A binder for this site on a phage tail protein faces a mixed chemical problem. The surface combines greasy side chains, exposed backbone groups and acidic residues, so a partner must cover the nonpolar parts without leaving polar groups buried and unpaired.

The target sequence: MRLQLENAKDKLDLDSVLMTGRGIQVTAGVTGFGLPPIQTRWTERAGDGAVFRSRRARPRDIDLPLTIVGRNRADLQALFSRLASMLAGPCRLRTIEDDGSSWWTTVHWVGGGQYAHGIDTHGPDDNEVDIVITVRAPDPYWTAEKASQKILGGAA

The starting design, a 66-residue minibinder: MKLDYWDMQEILNKLKKIAKKKTNKKEKKKYKRIYKVLLKQFRRGDKNGTFDDLTKSMFKRIKKLL

All structures and outcomes here come from computer modelling, with nothing measured at the bench.

The binder meets the target with its second and third helices. Each variant makes one or more swaps in the incumbent, the best binder so far, and is compared with it.

## Position 33

Q: What does R to V at position 33 do?

A: The modelled interaction gets stronger, and this variant becomes the incumbent. In helix 2, R33 lies against the target's G21 and V69 without forming a salt bridge. Valine keeps the V69 contact, and a compact hydrocarbon plausibly suits that neighbor better than a long, charged chain. Elsewhere, binder K29 gains a hydrogen bond to the target's R71 backbone, while binder V37 eases away from target V17.

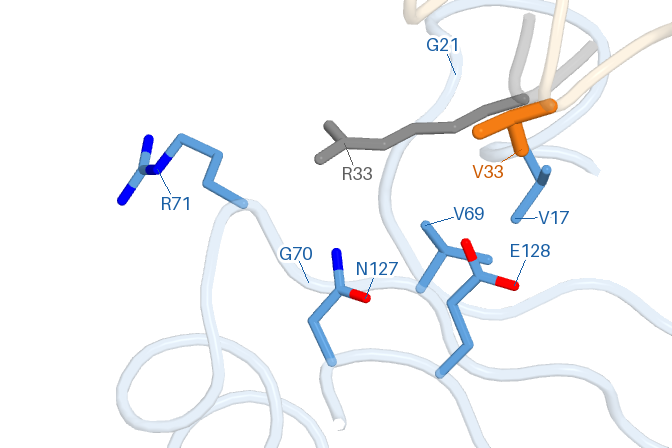
R to V at position 33 near target G21, V69 and R71, with the old side chain gray, the new one orange and target residues blue. Each close-up shows one of several predicted models, with close polar atoms joined by dashes; some don't hold up in repeat predictions, and the text doesn't count them.

## Positions 53 and 54

Q: How does the binder take D to K at position 53 with L to D at position 54?

A: It ranks far worse, with no reliable placement on the target. In helix 3, D53 has no lasting target contact, but L54 nestles against the target's M1, V26 and T27. Burying a carboxylate there is the likelier problem, though the swaps are not separated.

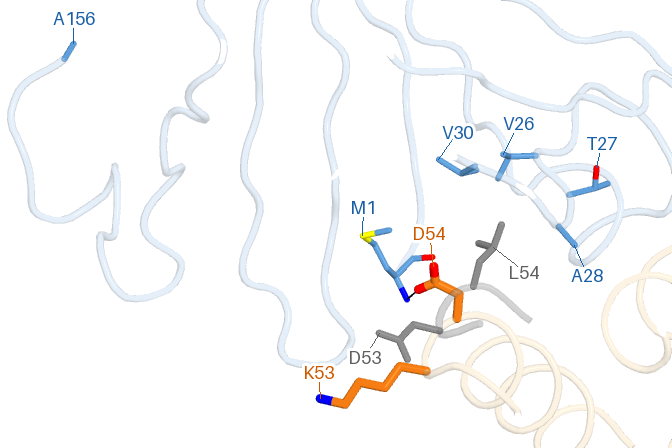
D to K at position 53 and L to D at position 54, with target M1, V26 and T27.

## Positions 62 and 65

Q: What follows from I to V at position 62 and L to Q at position 65?

A: The modelled interface improves, and both helix 3 swaps are kept. The smaller V62 still reaches the target's L18. Position 65 trades contact with target M19 for a hydrogen bond to the L18 backbone, something leucine's side chain cannot offer. Binder R61 also settles against target D15. Either swap could account for the gain.

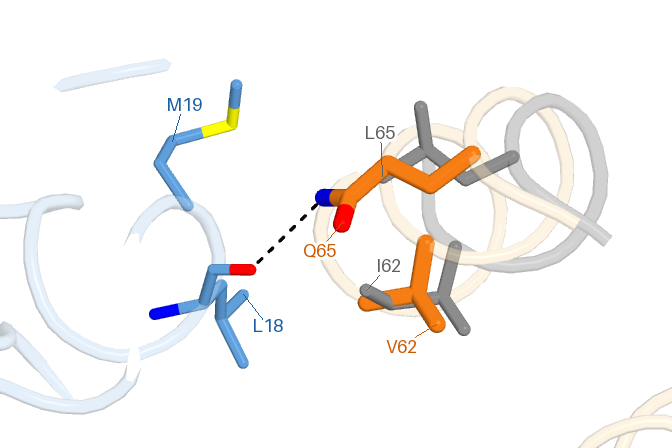
I to V at position 62 and L to Q at position 65, beside target L18 and M19.

## Positions 55 and 60

Q: Do T to I at position 55 and K to N at position 60 matter?

A: The ranking holds about level, so the incumbent stays. In helix 3, I55 rests on the target's A28, which threonine only grazes, and position 60 merely brushes target D98 either way. Binder K30 gains a hydrogen bond to the target's M19 backbone, but binder L54 and S57 lose close packing with target M1. These changes may cancel.

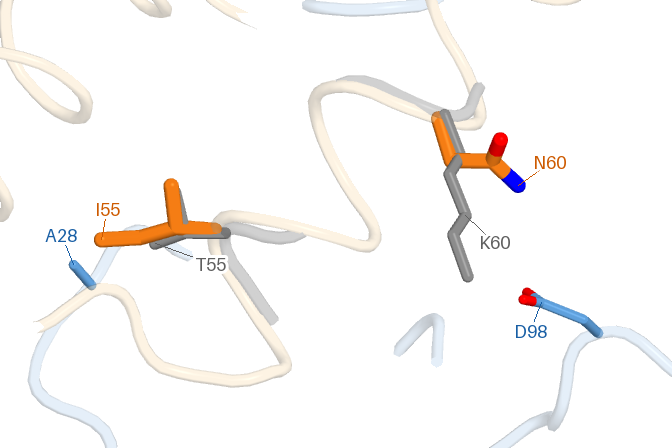
T to I at position 55 and K to N at position 60, with target A28 and D98.

## Positions 30 and 38

Q: Where do K to Y at position 30 and L to V at position 38 lead?

A: The modelled interaction gets weaker, and both helix 2 swaps are dropped. Y30 keeps lysine's contact with the target's T20, reaches G21 and hydrogen-bonds to the L18 backbone. However, V38 hardly reaches the L18 side chain that leucine covers. Binder V62 also loses target L18, and binder R61 loosens from target M1 and D15. Poorer coverage of L18 may outweigh the tyrosine's new contacts.

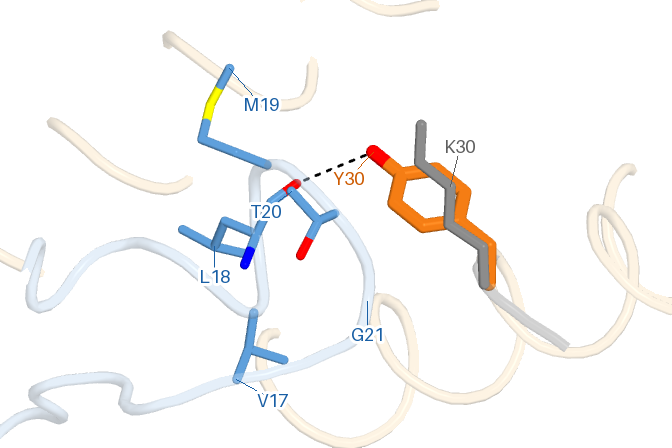
K to Y at position 30, with target L18, T20 and G21.

## Positions 36 and 38

Q: What about K to E at position 36 with L to R at position 38?

A: The modelled interface deteriorates sharply, leaving no dependable bound arrangement. Binder K36 forms a salt bridge with the target's E128, which glutamate would repel. Arginine at 38 brings a charge to where leucine covers the target's nonpolar L18. Either mismatch could be enough.

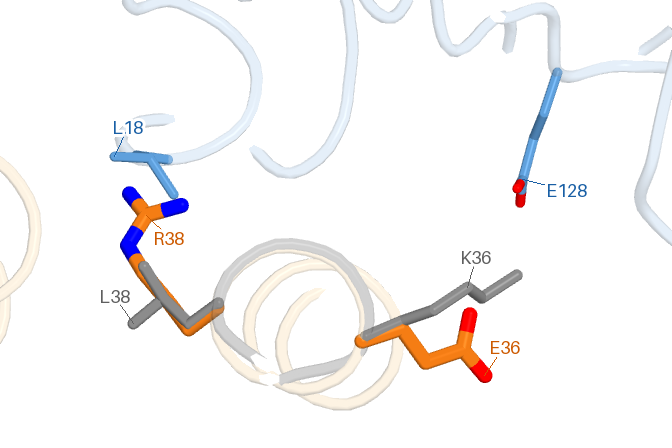
K to E at position 36 and L to R at position 38, overlaid on the incumbent's pose beside target E128 and L18.

## Positions 37 and 41

Q: How do V to A at position 37 and Q to R at position 41 fare?

A: This variant ranks much worse, and its position on the target is uncertain. In helix 2, V37 only skims the target's V17, L18 and Q25, whereas Q41 lies against T27 and A28 and hydrogen-bonds to the A28 backbone. Arginine may fit that spot poorly, although losing valine's bulk could also contribute.

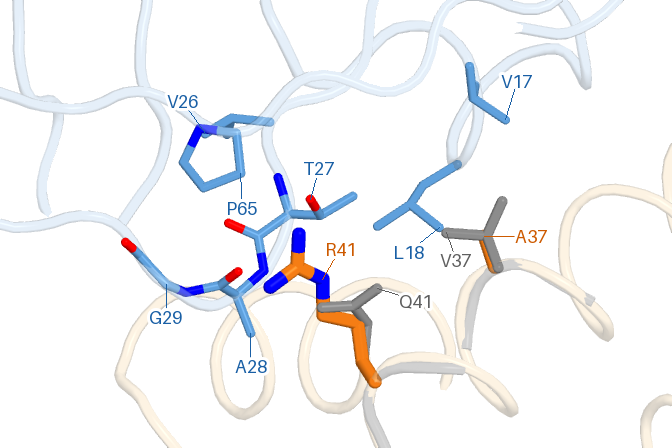
V to A at position 37 and Q to R at position 41, overlaid on the incumbent's pose near target V17, L18, T27 and A28.

## Positions 4, 34 and 36

Q: What comes of D to T at position 4, I to V at position 34 and K to R at position 36?

A: The variant ranks better and takes over as incumbent. Position 4, in a loop, has no stable target contact before or after. In helix 2, V34 retains contact with the target's L18, and R36 preserves the salt bridge to E128, perhaps helped by arginine's broad charged tip. Binder K30 gains contact with target G21 and a hydrogen bond to the M19 backbone. No single swap can claim the credit.

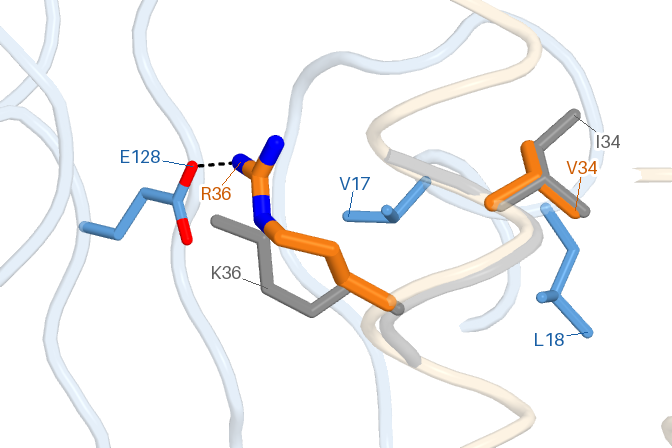
I to V at position 34 and K to R at position 36, with target L18 and E128.

## Positions 38 and 53

Q: What is the effect of L to M at position 38 and D to E at position 53?

A: The modelled interaction gets stronger, so both swaps carry forward. M38 covers the target's L18 as leucine does, and position 53 still has no regular partner on the target. The contacts do not explain the gain. Flexible methionine may fit more snugly, or glutamate may favor the helix more than aspartate.

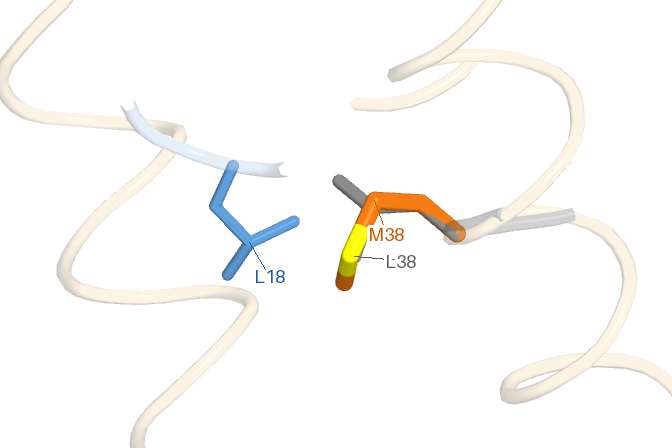
L to M at position 38, beside target L18.

## Positions 27 and 44

Q: What happens with E to K at position 27 and R to Y at position 44?

A: The modelled interface is about as good as before, and neither helix 2 swap is kept. Position 27 makes no lasting target contact. Y44 extends arginine's contact with the target's A28 to G29, and binder Q41 moves against A28. Perhaps offsetting this, binder K29, V33 and D52 lose contacts with target R71, G21 and A28, respectively.

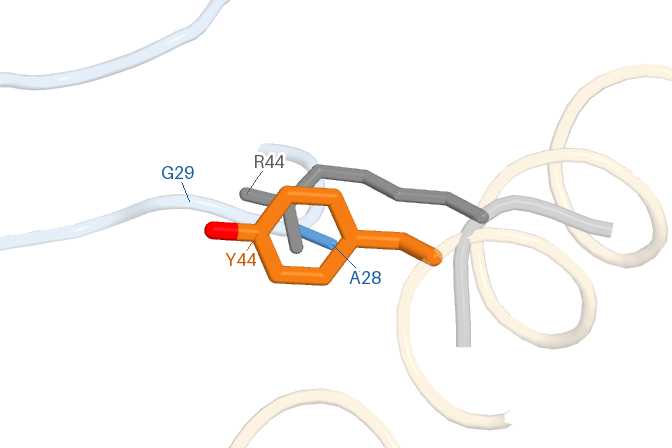
R to Y at position 44, with target A28 and G29.

## Positions 30, 54 and 61

Q: How does the design respond to K to M at position 30, L to K at position 54 and R to K at position 61?

A: It ranks far worse, and no trustworthy complex emerges. Methionine's side chain cannot donate a hydrogen bond as K30 can to the target's M19 backbone. K54 brings charge to the patch around target M1 and V26. Lysine at 61 stays positive but may not match arginine, which both pairs with target D15 and hydrogen-bonds to the M1 backbone. The blame cannot be divided.

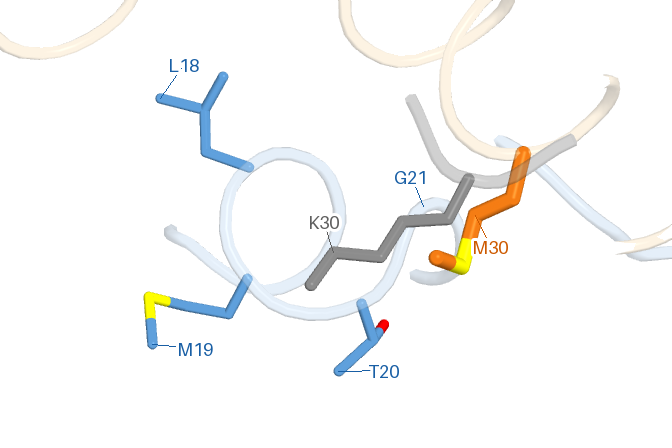
K to M at position 30, near target M19, T20 and G21.

## Position 2

Q: Does K to H at position 2 make a difference?

A: The modelled interaction is essentially unchanged, and the incumbent stands. Neither residue engages the target from this loop, which probably explains the indifference.

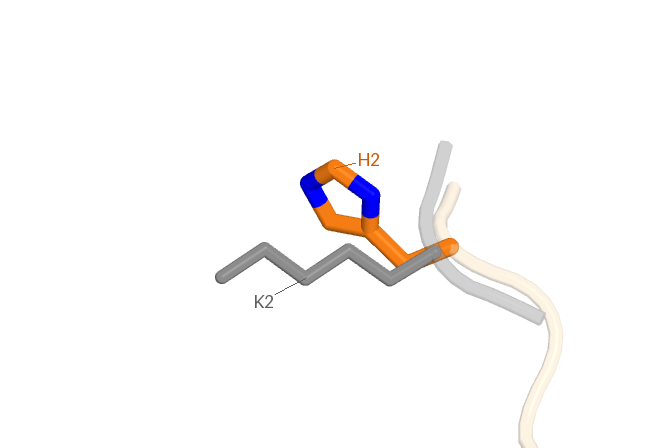
K to H at position 2, with no target residue near enough to draw.

## Positions 1 and 17

Q: And M to D at position 1 with K to N at position 17?

A: The variant ranks about the same and is set aside. These positions, at the binder's tip and in helix 1, have no persistent target contact before or after, so their charges seem to matter little.

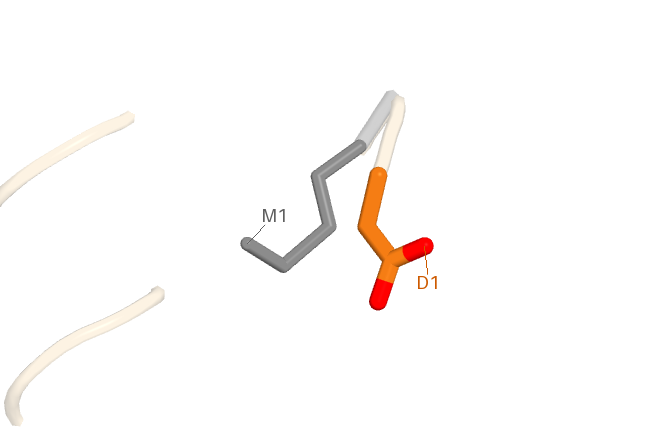
M to D at position 1, with no target residue close enough to show.

## Positions 41 and 43

Q: What results from Q to E at position 41 and R to K at position 43?

A: The modelled interface deteriorates, so both are discarded. E41 keeps glutamine's contact with the target's T27 and a hydrogen bond to the A28 backbone, while position 43 in helix 2 stays unengaged. The contacts give no explanation, but stripping water from a charged glutamate may be costly here.

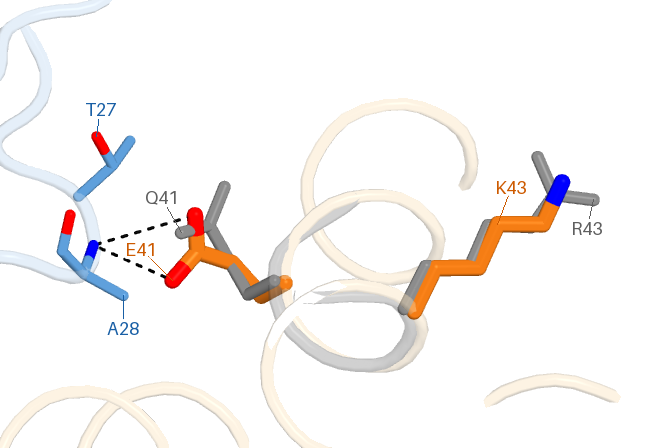
Q to E at position 41 and R to K at position 43, with target T27 and A28.

## Positions 41 and 56

Q: What if Q to E at position 41 comes with K to V at position 56?

A: The modelled interaction gets weaker, and the incumbent remains. Position 56 in helix 3 has no settled target contact either way. E41 keeps its contacts and lies closer against the target's A28, and binder R44 gains a hydrogen bond to the A28 backbone. Since both E41 variants rank worse, glutamate is the likely cause, although it is never tested alone.

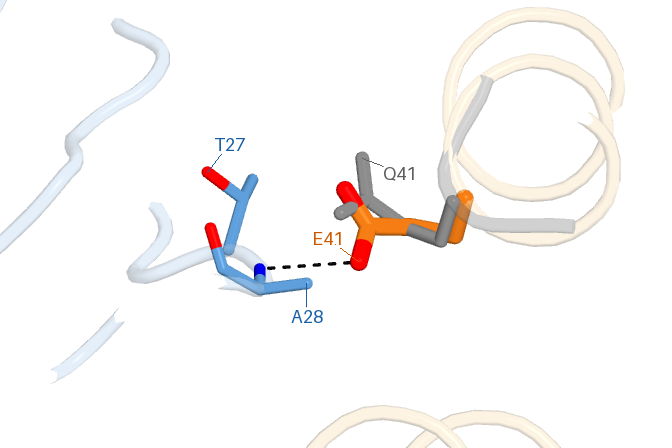
Q to E at position 41, beside target T27 and A28.

## Position 44

Q: What does R to Y at position 44 do by itself?

A: The ranking barely moves, and the swap is not adopted. Tyrosine again spans the target's A28 and G29, and binder Q41 draws against A28. Binder D52 loses its contacts with that same target loop, and binder V33 loses target G21. The ring appears to exchange one set of contacts for another.

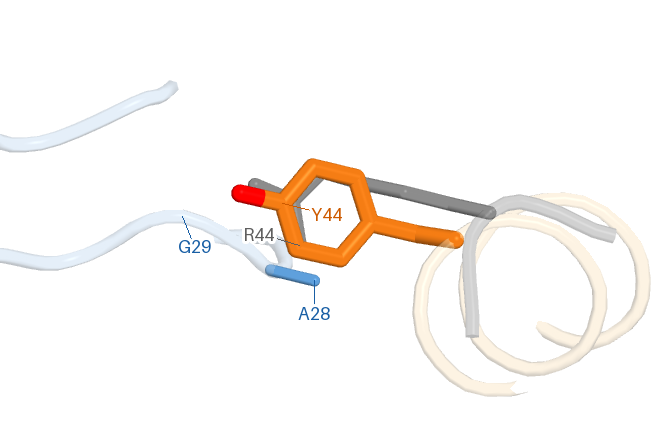
R to Y at position 44, next to target A28 and G29.

## What this target wants

The best design is the incumbent established by the swaps at positions 38 and 53. It ranks far better than the start, with a confidently predicted interface, and carries T4, V33, V34, R36, M38, E53, V62 and Q65.

Its sequence: MKLTYWDMQEILNKLKKIAKKKTNKKEKKKYKVVYRVMLKQFRRGDKNGTFDELTKSMFKRVKKQL

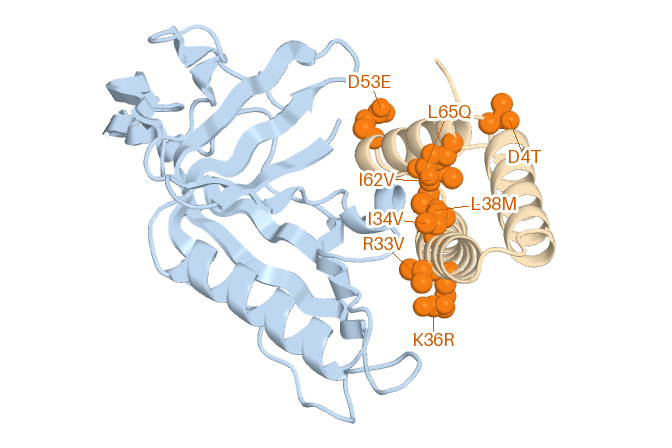
The whole final complex, with the target pale blue, the binder pale orange and side chains that differ from the start as orange spheres.

The predictions favor nonpolar cover for the target's L18, supplied by binder V34, M38, M58 and V62. Valine serves at 34 and 62, whereas 38 seems to need the reach of leucine or methionine. Binder V33 suits target V69, and binder L54 fits against target M1, V26 and T27.

Around that core, the modelled interface pairs binder R36, K40 and R61 with the target's acidic E128, D130 and D15. Binder K29, K30, Q41, D52, S57, R61 and Q65 hydrogen-bond to the target's backbone, with neutral glutamine preferred at 41.

The predictions argue against charge at binder positions 38, 41 and 54, and against an acid facing target E128, although each warning rests on combined swaps. Little is gained from an aromatic ring at binder position 44 or from the swaps tried at positions 1, 2 and 17.